Target, primosomal replication protein N from Betaproteobacteria (possibly one domain of it): MDTNRLTLTGVVAELEALRYTPAGVPLVGLRIRHESQQIEAGAARRVNVEMAAVAIGEMAQRISALPSGSRISVEGFLARKSQQSYQIVLHICSLKTV

Starting minibinder, 89 residues: SNGGWGNEENVEFLVSLLRKGEYEKFRFFIDRNLPELAKHVKRGSTVALRDAREMIALIEEALKYAPGEMRRFLEERLAIARELERMTQ

Co-folded model of the target and the binder:
């Protein structure tokens, strides 16, 4: 089975309203702001990234309840935002507040 | 798809409900989602204006297909969504 797994720690930035699809599935979008220092090829590098993310179902309800500015650790998979987009979105499958 | 309220799939779903006369399902969809928008506006979310405008676009599109009995319902909900939009400006 091919793997597609990303873990990221960051702060909840832009949190969208909780929505329900026509099928009744809860859905929420957000952006996660990440800052860290990483070792790349033996050298320290500062990393700043803002990751677009989405959650559905029970996870959407959990995400939608987070206070603005919450610090979270998430795990999920990457996919295109839509069939017609080159933008990448993290689909959150697990969540911890930190 | 995690598109906005006015995306093609939502519009097609709502139009199909109106054409089939499934008015209770139609009302339920709108009334399930509009309170969530209101909560988000009251929280002062940085994206609340965009969310409000997407709901307005959805309702305005639905009005193009709504039969007379559903027009009053939609107009009332549009007024709520427009009030929410004004609150974010």

The site follows the target's strands and loops from Ala13 to Pro22, along with Gly24, the helical Ser64, and the loop residues Lys81 and Ser82. It offers exposed backbone, the rings of Tyr20 and Pro22, and the charges of Glu14, Glu16 and Arg19. All structures here are computer models, so every effect on binding is a prediction. Each step mutates the template, the best design so far, and is judged against it.

Step 1 changes the binder's histidine 40 to phenylalanine, which in silico should lower affinity. His40, in helix 2, lies against the target's Leu15, Glu16 and Ala17 and hydrogen bonds to the backbone of Leu15 and Ala17. Phenylalanine keeps the packing but cannot form those bonds. The binder's Gly3 and Asp51 also lose backbone bonds, so the larger ring may unsettle the fit.

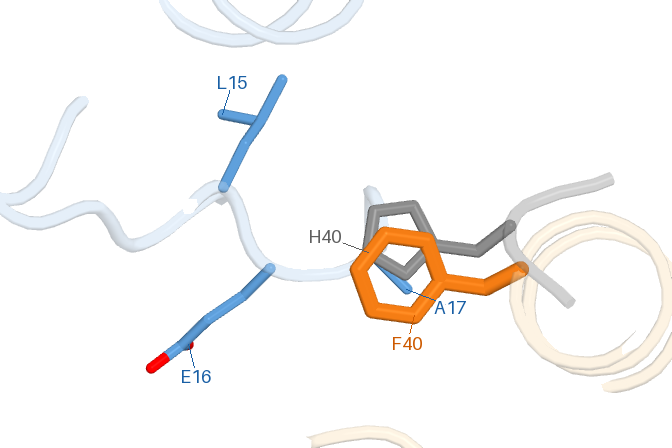
Histidine 40 to phenylalanine beside Leu15, Glu16 and Ala17, with the old side chain gray, the new one orange and target residues blue. Dashes in these pictures mark polar contacts in a single prediction; the description keeps to bonds found in a majority of the models.

Step 2 takes valine 47 to isoleucine, and predicted affinity turns out lower. This loop valine rests on the target's Glu14 and Glu16, whereas isoleucine meets only Glu16. The nearby binder residue Ser45 loses its hydrogen bond to the target's Leu15 backbone, suggesting that even an extra carbon displaces the loop.

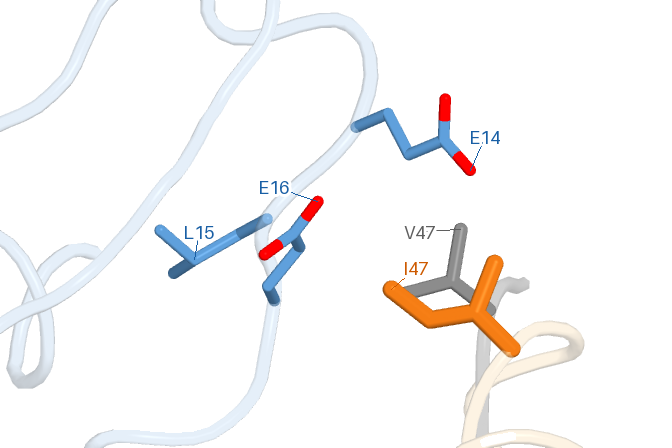
Valine 47 to isoleucine, near the target's Glu14, Leu15 and Glu16.

Step 3 combines glutamate 36 to aspartate with aspartate 51 to serine, and the complex is expected to form far less readily. In the template, Glu36 lies across the target's Leu18 and Tyr20, while Asp51 in helix 3 bonds to the Ala17 backbone, close to the like charge of Glu16. The variant has no reliable binding arrangement, and the two shortenings cannot be judged separately.

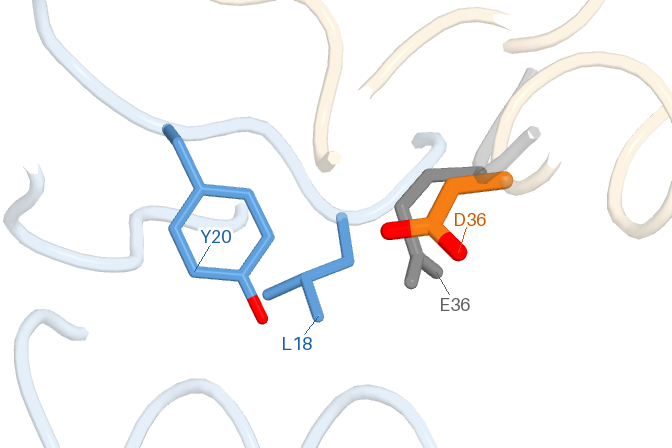
Glutamate 36 to aspartate, overlaid on the template's pose with the target's Leu18 and Tyr20.

Step 4, glycine 3 to alanine, should leave computed affinity about the same. This residue in the binder's opening loop bonds to the target's Arg19 through its backbone, which alanine preserves. The added methyl touches the target's Leu27 to no evident benefit, and the template keeps glycine.

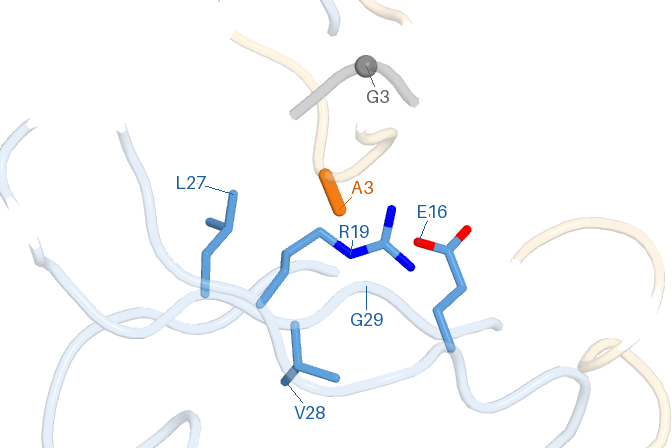
Glycine 3 to alanine near the target's Arg19 and Leu27, with the old binder overlaid on the new pose.

Step 5 changes histidine 40 to glutamine, and modeled affinity comes out much lower. Although glutamine can donate hydrogen bonds, it reproduces none of histidine's and touches only the target's Ala17. The binder's Arg50 also comes near the target's Arg19, a potentially repulsive pairing. Polarity alone evidently does not replace histidine.

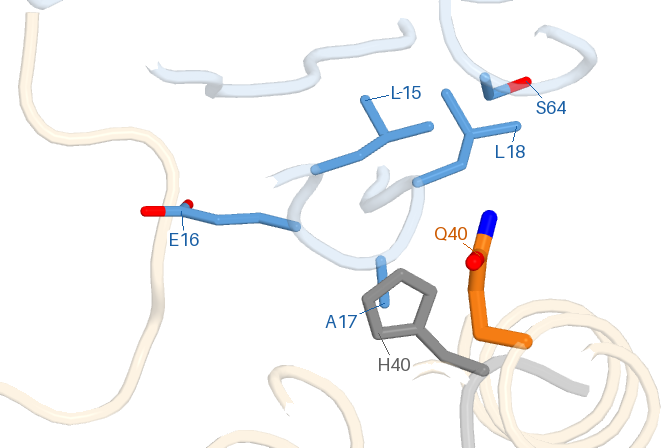
Histidine 40 to glutamine, with the target's Leu15 through Leu18 and Ser64.

In step 6, with glutamate 36 changed to glycine, the complex is predicted to form much less readily. No convincing pose remains. Glycine removes the side chain that covers the target's Leu18 and Tyr20, and its flexibility may also weaken helix 2.

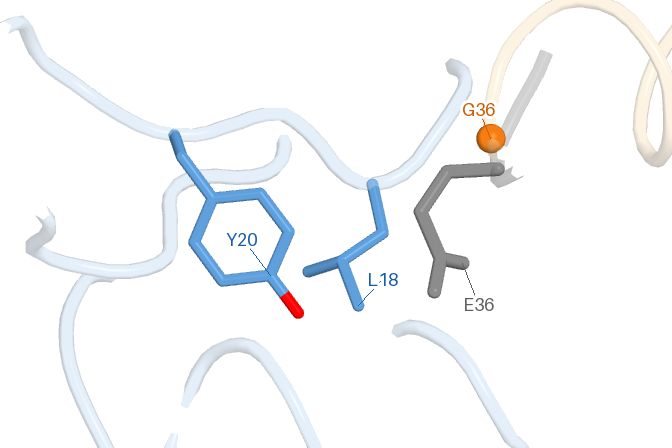
Glutamate 36 to glycine, opposite the target's Leu18 and Tyr20.

Step 7, arginine 43 to phenylalanine, should sharply reduce affinity in silico. Arg43, late in helix 2, hydrogen bonds to the backbone of the target's Ser64. Phenylalanine finds no lasting contact, and a hydrophobic ring may be poorly suited to this edge of the interface.

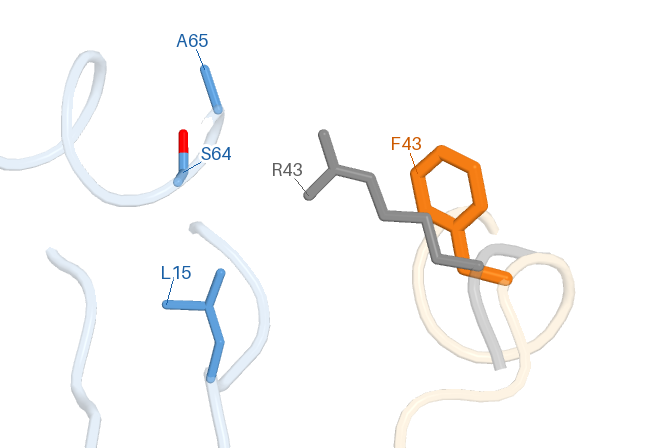
Arginine 43 to phenylalanine, near the target's Leu15, Ser64 and Ala65.

Step 8 pairs phenylalanine 29 to leucine with arginine 43 to methionine, and computed affinity falls a long way. The first mutation removes a helix 2 ring that sits on the target's Thr21 and Pro22, and the second removes the group that bonds to Ser64. The model cannot place the variant with confidence, and either change could be responsible.

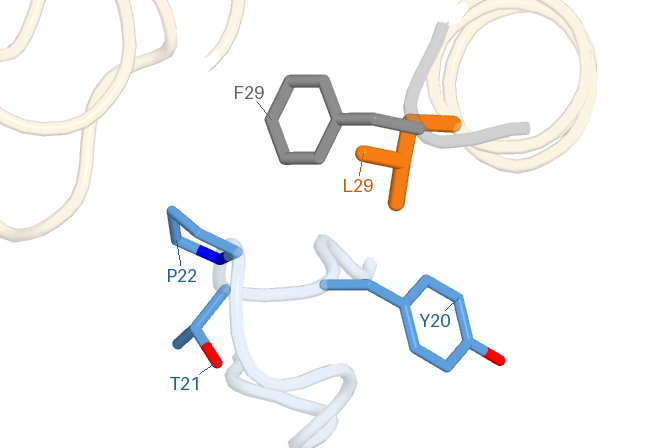
Phenylalanine 29 to leucine, beside the target's Tyr20, Thr21 and Pro22.

Step 9 changes asparagine 33 to arginine, and the complex is expected to form far less readily. Asn33, in helix 2, both rests on the target's Tyr20 and hydrogen bonds to its backbone. With arginine the pose becomes uncertain, probably because a long, charged side chain cannot fit where the short amide does.

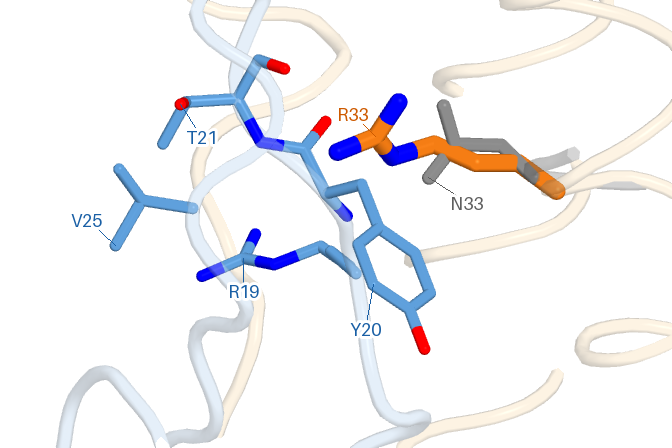
Asparagine 33 to arginine, overlaid on the template's pose near the target's Arg19, Tyr20 and Thr21.

Step 10, phenylalanine 13 to tyrosine, should raise affinity in silico. Both rings pack from helix 1 against the target's Pro22, a common partner for aromatics. The new hydroxyl shows no hydrogen bond to the target, but the binder's Trp5 now reaches Ala17 and its Glu9 reaches Pro22. The gain may therefore reflect subtly better seating. This variant becomes the template.

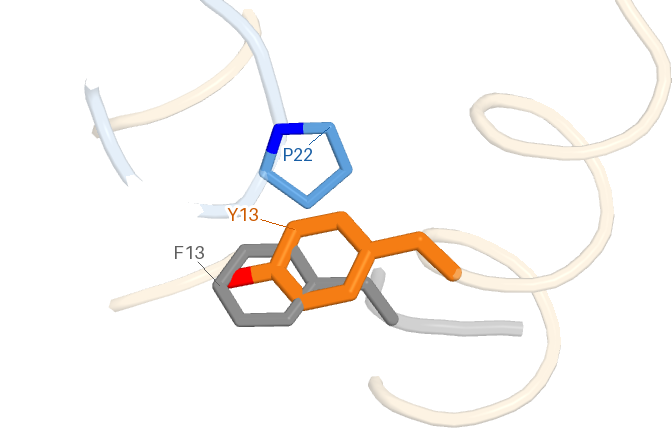
Phenylalanine 13 to tyrosine, against the target's Pro22.

Step 11 combines glycine 6 to glutamate with histidine 40 to alanine, and predicted affinity turns out higher. Loop position 6 has no stable target contact before or after. Ala40 touches only the target's Ala17, giving up histidine's hydrogen bonds. The binder's Arg43 also loses its bonds to the Ser64 and Leu66 backbone, and its Asn2 leaves Lys81.

The contacts do not explain this gain. Alanine may stabilize helix 2 and fit more easily than phenylalanine or glutamine, or glutamate may restrain the loop, but neither mutation is tested alone. Both pass into the template.

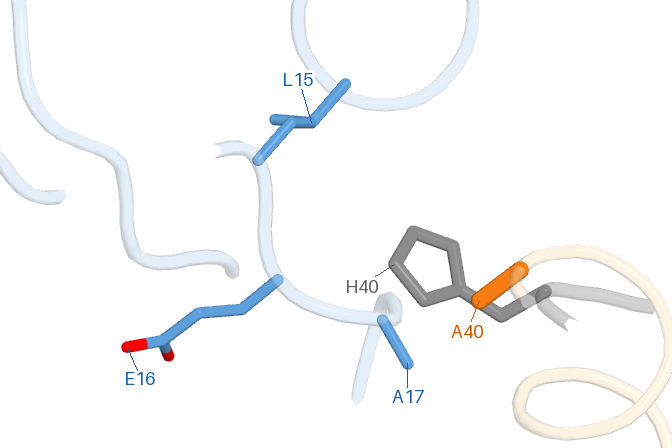
Histidine 40 to alanine, beside the target's Leu15, Glu16 and Ala17.

In step 12, with alanine 52 changed to isoleucine, the modeled complex forms much less readily. Neither residue holds a contact with the target from this helix 3 position. Even so, the binder's Trp5, Glu9 and Val47 lose packing, while its Asn10, Leu14 and Phe29 gain some around the target's Thr21 and Pro22. The branched side chain may disturb how the binder's own helices fit together.

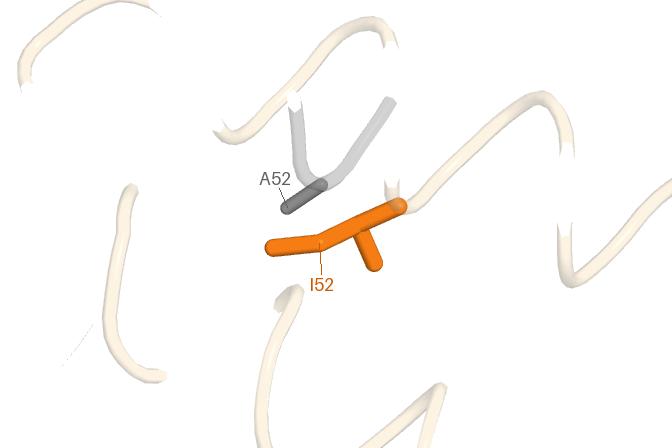
Alanine 52 to isoleucine, with no target residue close enough to draw.

Step 13, arginine 50 to histidine, should lower computed affinity considerably. Arg50 extends from helix 3 to form a salt bridge with the target's Glu16. Histidine, shorter and mostly neutral, makes no lasting contact, so length and charge probably both matter. The packing shifts much as in step 12, with the binder's Trp5 leaving Ala17 and its Glu9 leaving Pro22.

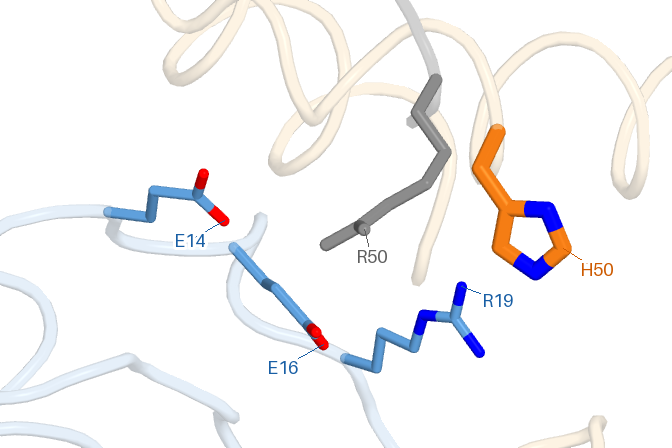
Arginine 50 to histidine, near the target's Glu14, Glu16 and Arg19.

Step 14 takes tryptophan 5 to glutamate, and predicted affinity is much lower. From the opening loop, the broad indole covers the target's Ala17 and Arg19. Glutamate might seem a natural partner for that arginine, yet it only grazes Gln84. The binder's Asp51 also stops packing on Ala17. This patch appears to favor a flat surface over a complementary charge at position 5.

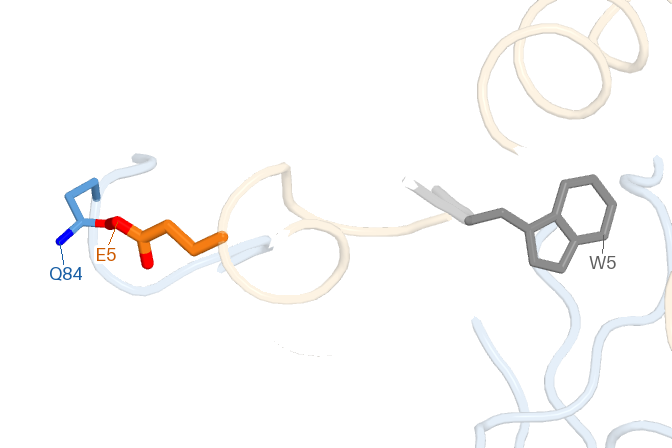
Tryptophan 5 to glutamate near the target's Gln84, with the old binder overlaid on the new pose.

Step 15 changes glutamate 36 to isoleucine, and the complex is expected to form far less readily. Isoleucine meets the target's Arg19 instead of Leu18 and Tyr20, and the whole binder shifts. New contacts with the target's His91, Gln83 and Tyr20 backbone come with lost packing on Ala17 and Pro22. Taken with the glycine and aspartate variants, this suggests that glutamate's unbranched reach matters more than hydrophobicity.

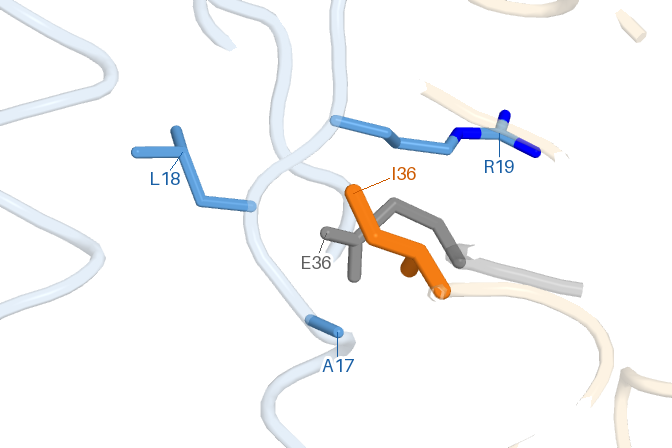
Glutamate 36 to isoleucine near the target's Ala17, Leu18 and Arg19, with the old binder overlaid on the new pose.

Step 16, arginine 43 to tyrosine, should greatly reduce affinity in silico. In this template Arg43 only brushes the target's Ser64, and tyrosine makes no stable contact, so the contacts hardly account for the drop. Since the phenylalanine and methionine variants also fare badly, arginine's charge or its role within the binder may matter more than its earlier hydrogen bond.

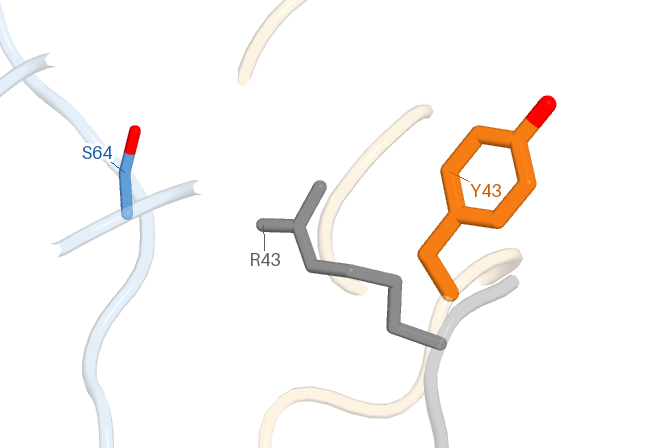
Arginine 43 to tyrosine, near the target's Ser64.

Step 17 pairs tryptophan 5 to glutamate with aspartate 51 to glutamine, and modeled affinity turns out lower. Glu5 again abandons the target's Ala17 and Arg19, only skimming Ser82 and Gln84. Gln51 keeps aspartate's packing and backbone bond at Ala17 and adds packing on Glu16, while the binder's Glu6 forms a salt bridge with Arg19. The loss is smaller than with Glu5 alone, so glutamine seems to compensate in part, perhaps by removing a negative charge near Glu16.

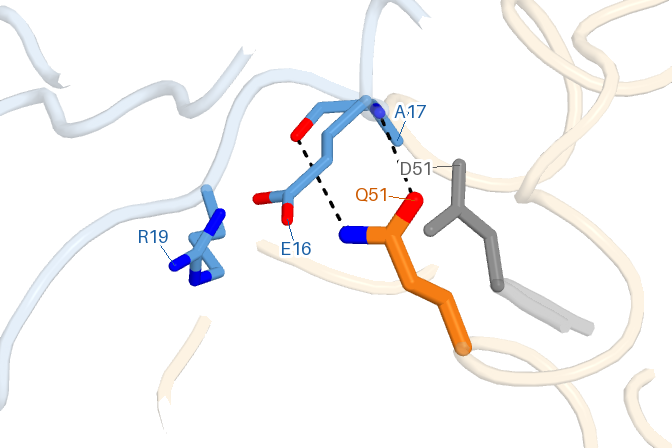
Aspartate 51 to glutamine, with the target's Glu16, Ala17 and Arg19.

Step 18 combines tryptophan 5 to isoleucine with asparagine 10 to phenylalanine, and the complex is predicted to form much less readily. Ile5 moves to the target's Thr21 and Leu27. Phe10 packs from helix 1 on Arg19 and Pro22, where asparagine only grazed the proline. Meanwhile the binder's Glu9 leaves Pro22 and its Asp51 approaches the like charge of Glu16. The outcome fits a need for Trp5, though Phe10 may contribute.

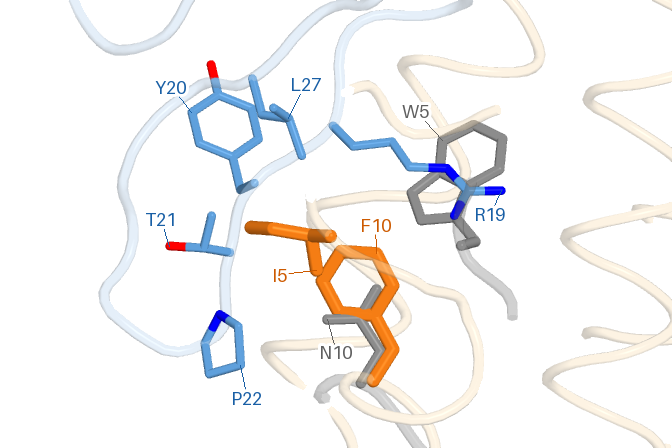
Tryptophan 5 to isoleucine and asparagine 10 to phenylalanine near the target's Arg19, Thr21, Pro22 and Leu27, with the old binder overlaid on the new pose.

The best design is the template from step 11, carrying glycine 6 to glutamate, phenylalanine 13 to tyrosine and histidine 40 to alanine. It is predicted to bind far better than the start, with a confidently modeled interface.

Final sequence: SNGGWENEENVEYLVSLLRKGEYEKFRFFIDRNLPELAKAVKRGSTVALRDAREMIALIEEALKYAPGEMRRFLEERLAIARELERMTQ

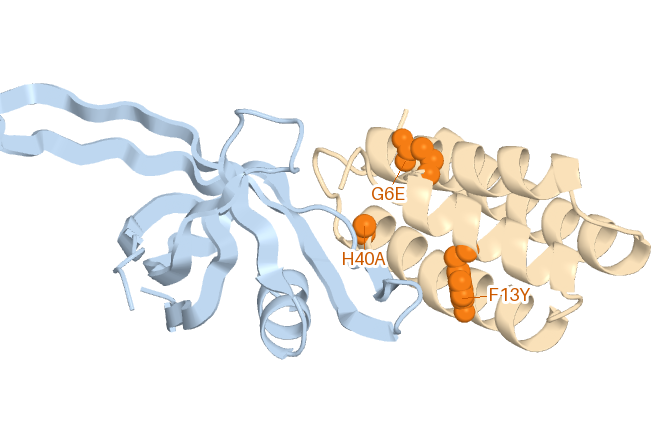
The final complex, with the target pale blue, the binder pale orange and side chains that differ from the start as orange spheres.

Against this target, the predictions favor a binder that follows the stretch from Glu14 to Pro22 with closely fitted side chains. The target's Pro22 takes the aromatic Tyr13 and Phe29, supported by Glu9, and its Ala17 and Arg19 take the broad ring of Trp5. The target's Tyr20 is held by Arg32, the short amide of Asn33 and the unbranched Glu36, which also covers Leu18. Its Glu16 pairs with the long, positive Arg50, beside a compact Val47. The binder's Ser45 and Asp51 supply hydrogen bonds to the exposed backbone of Leu15 and Ala17.

The predictions also favor alanine at binder position 40 when accompanied by Glu6, and keeping Arg43 and Ala52 despite their sparse or absent target contacts. They argue against added bulk at 33, 47 or 52, phenylalanine or glutamine at 40, aromatics at 43, shortening or branching at 36, and giving up Trp5 or the salt bridge at 50. New contacts elsewhere generally fail to make up for disturbing this arrangement.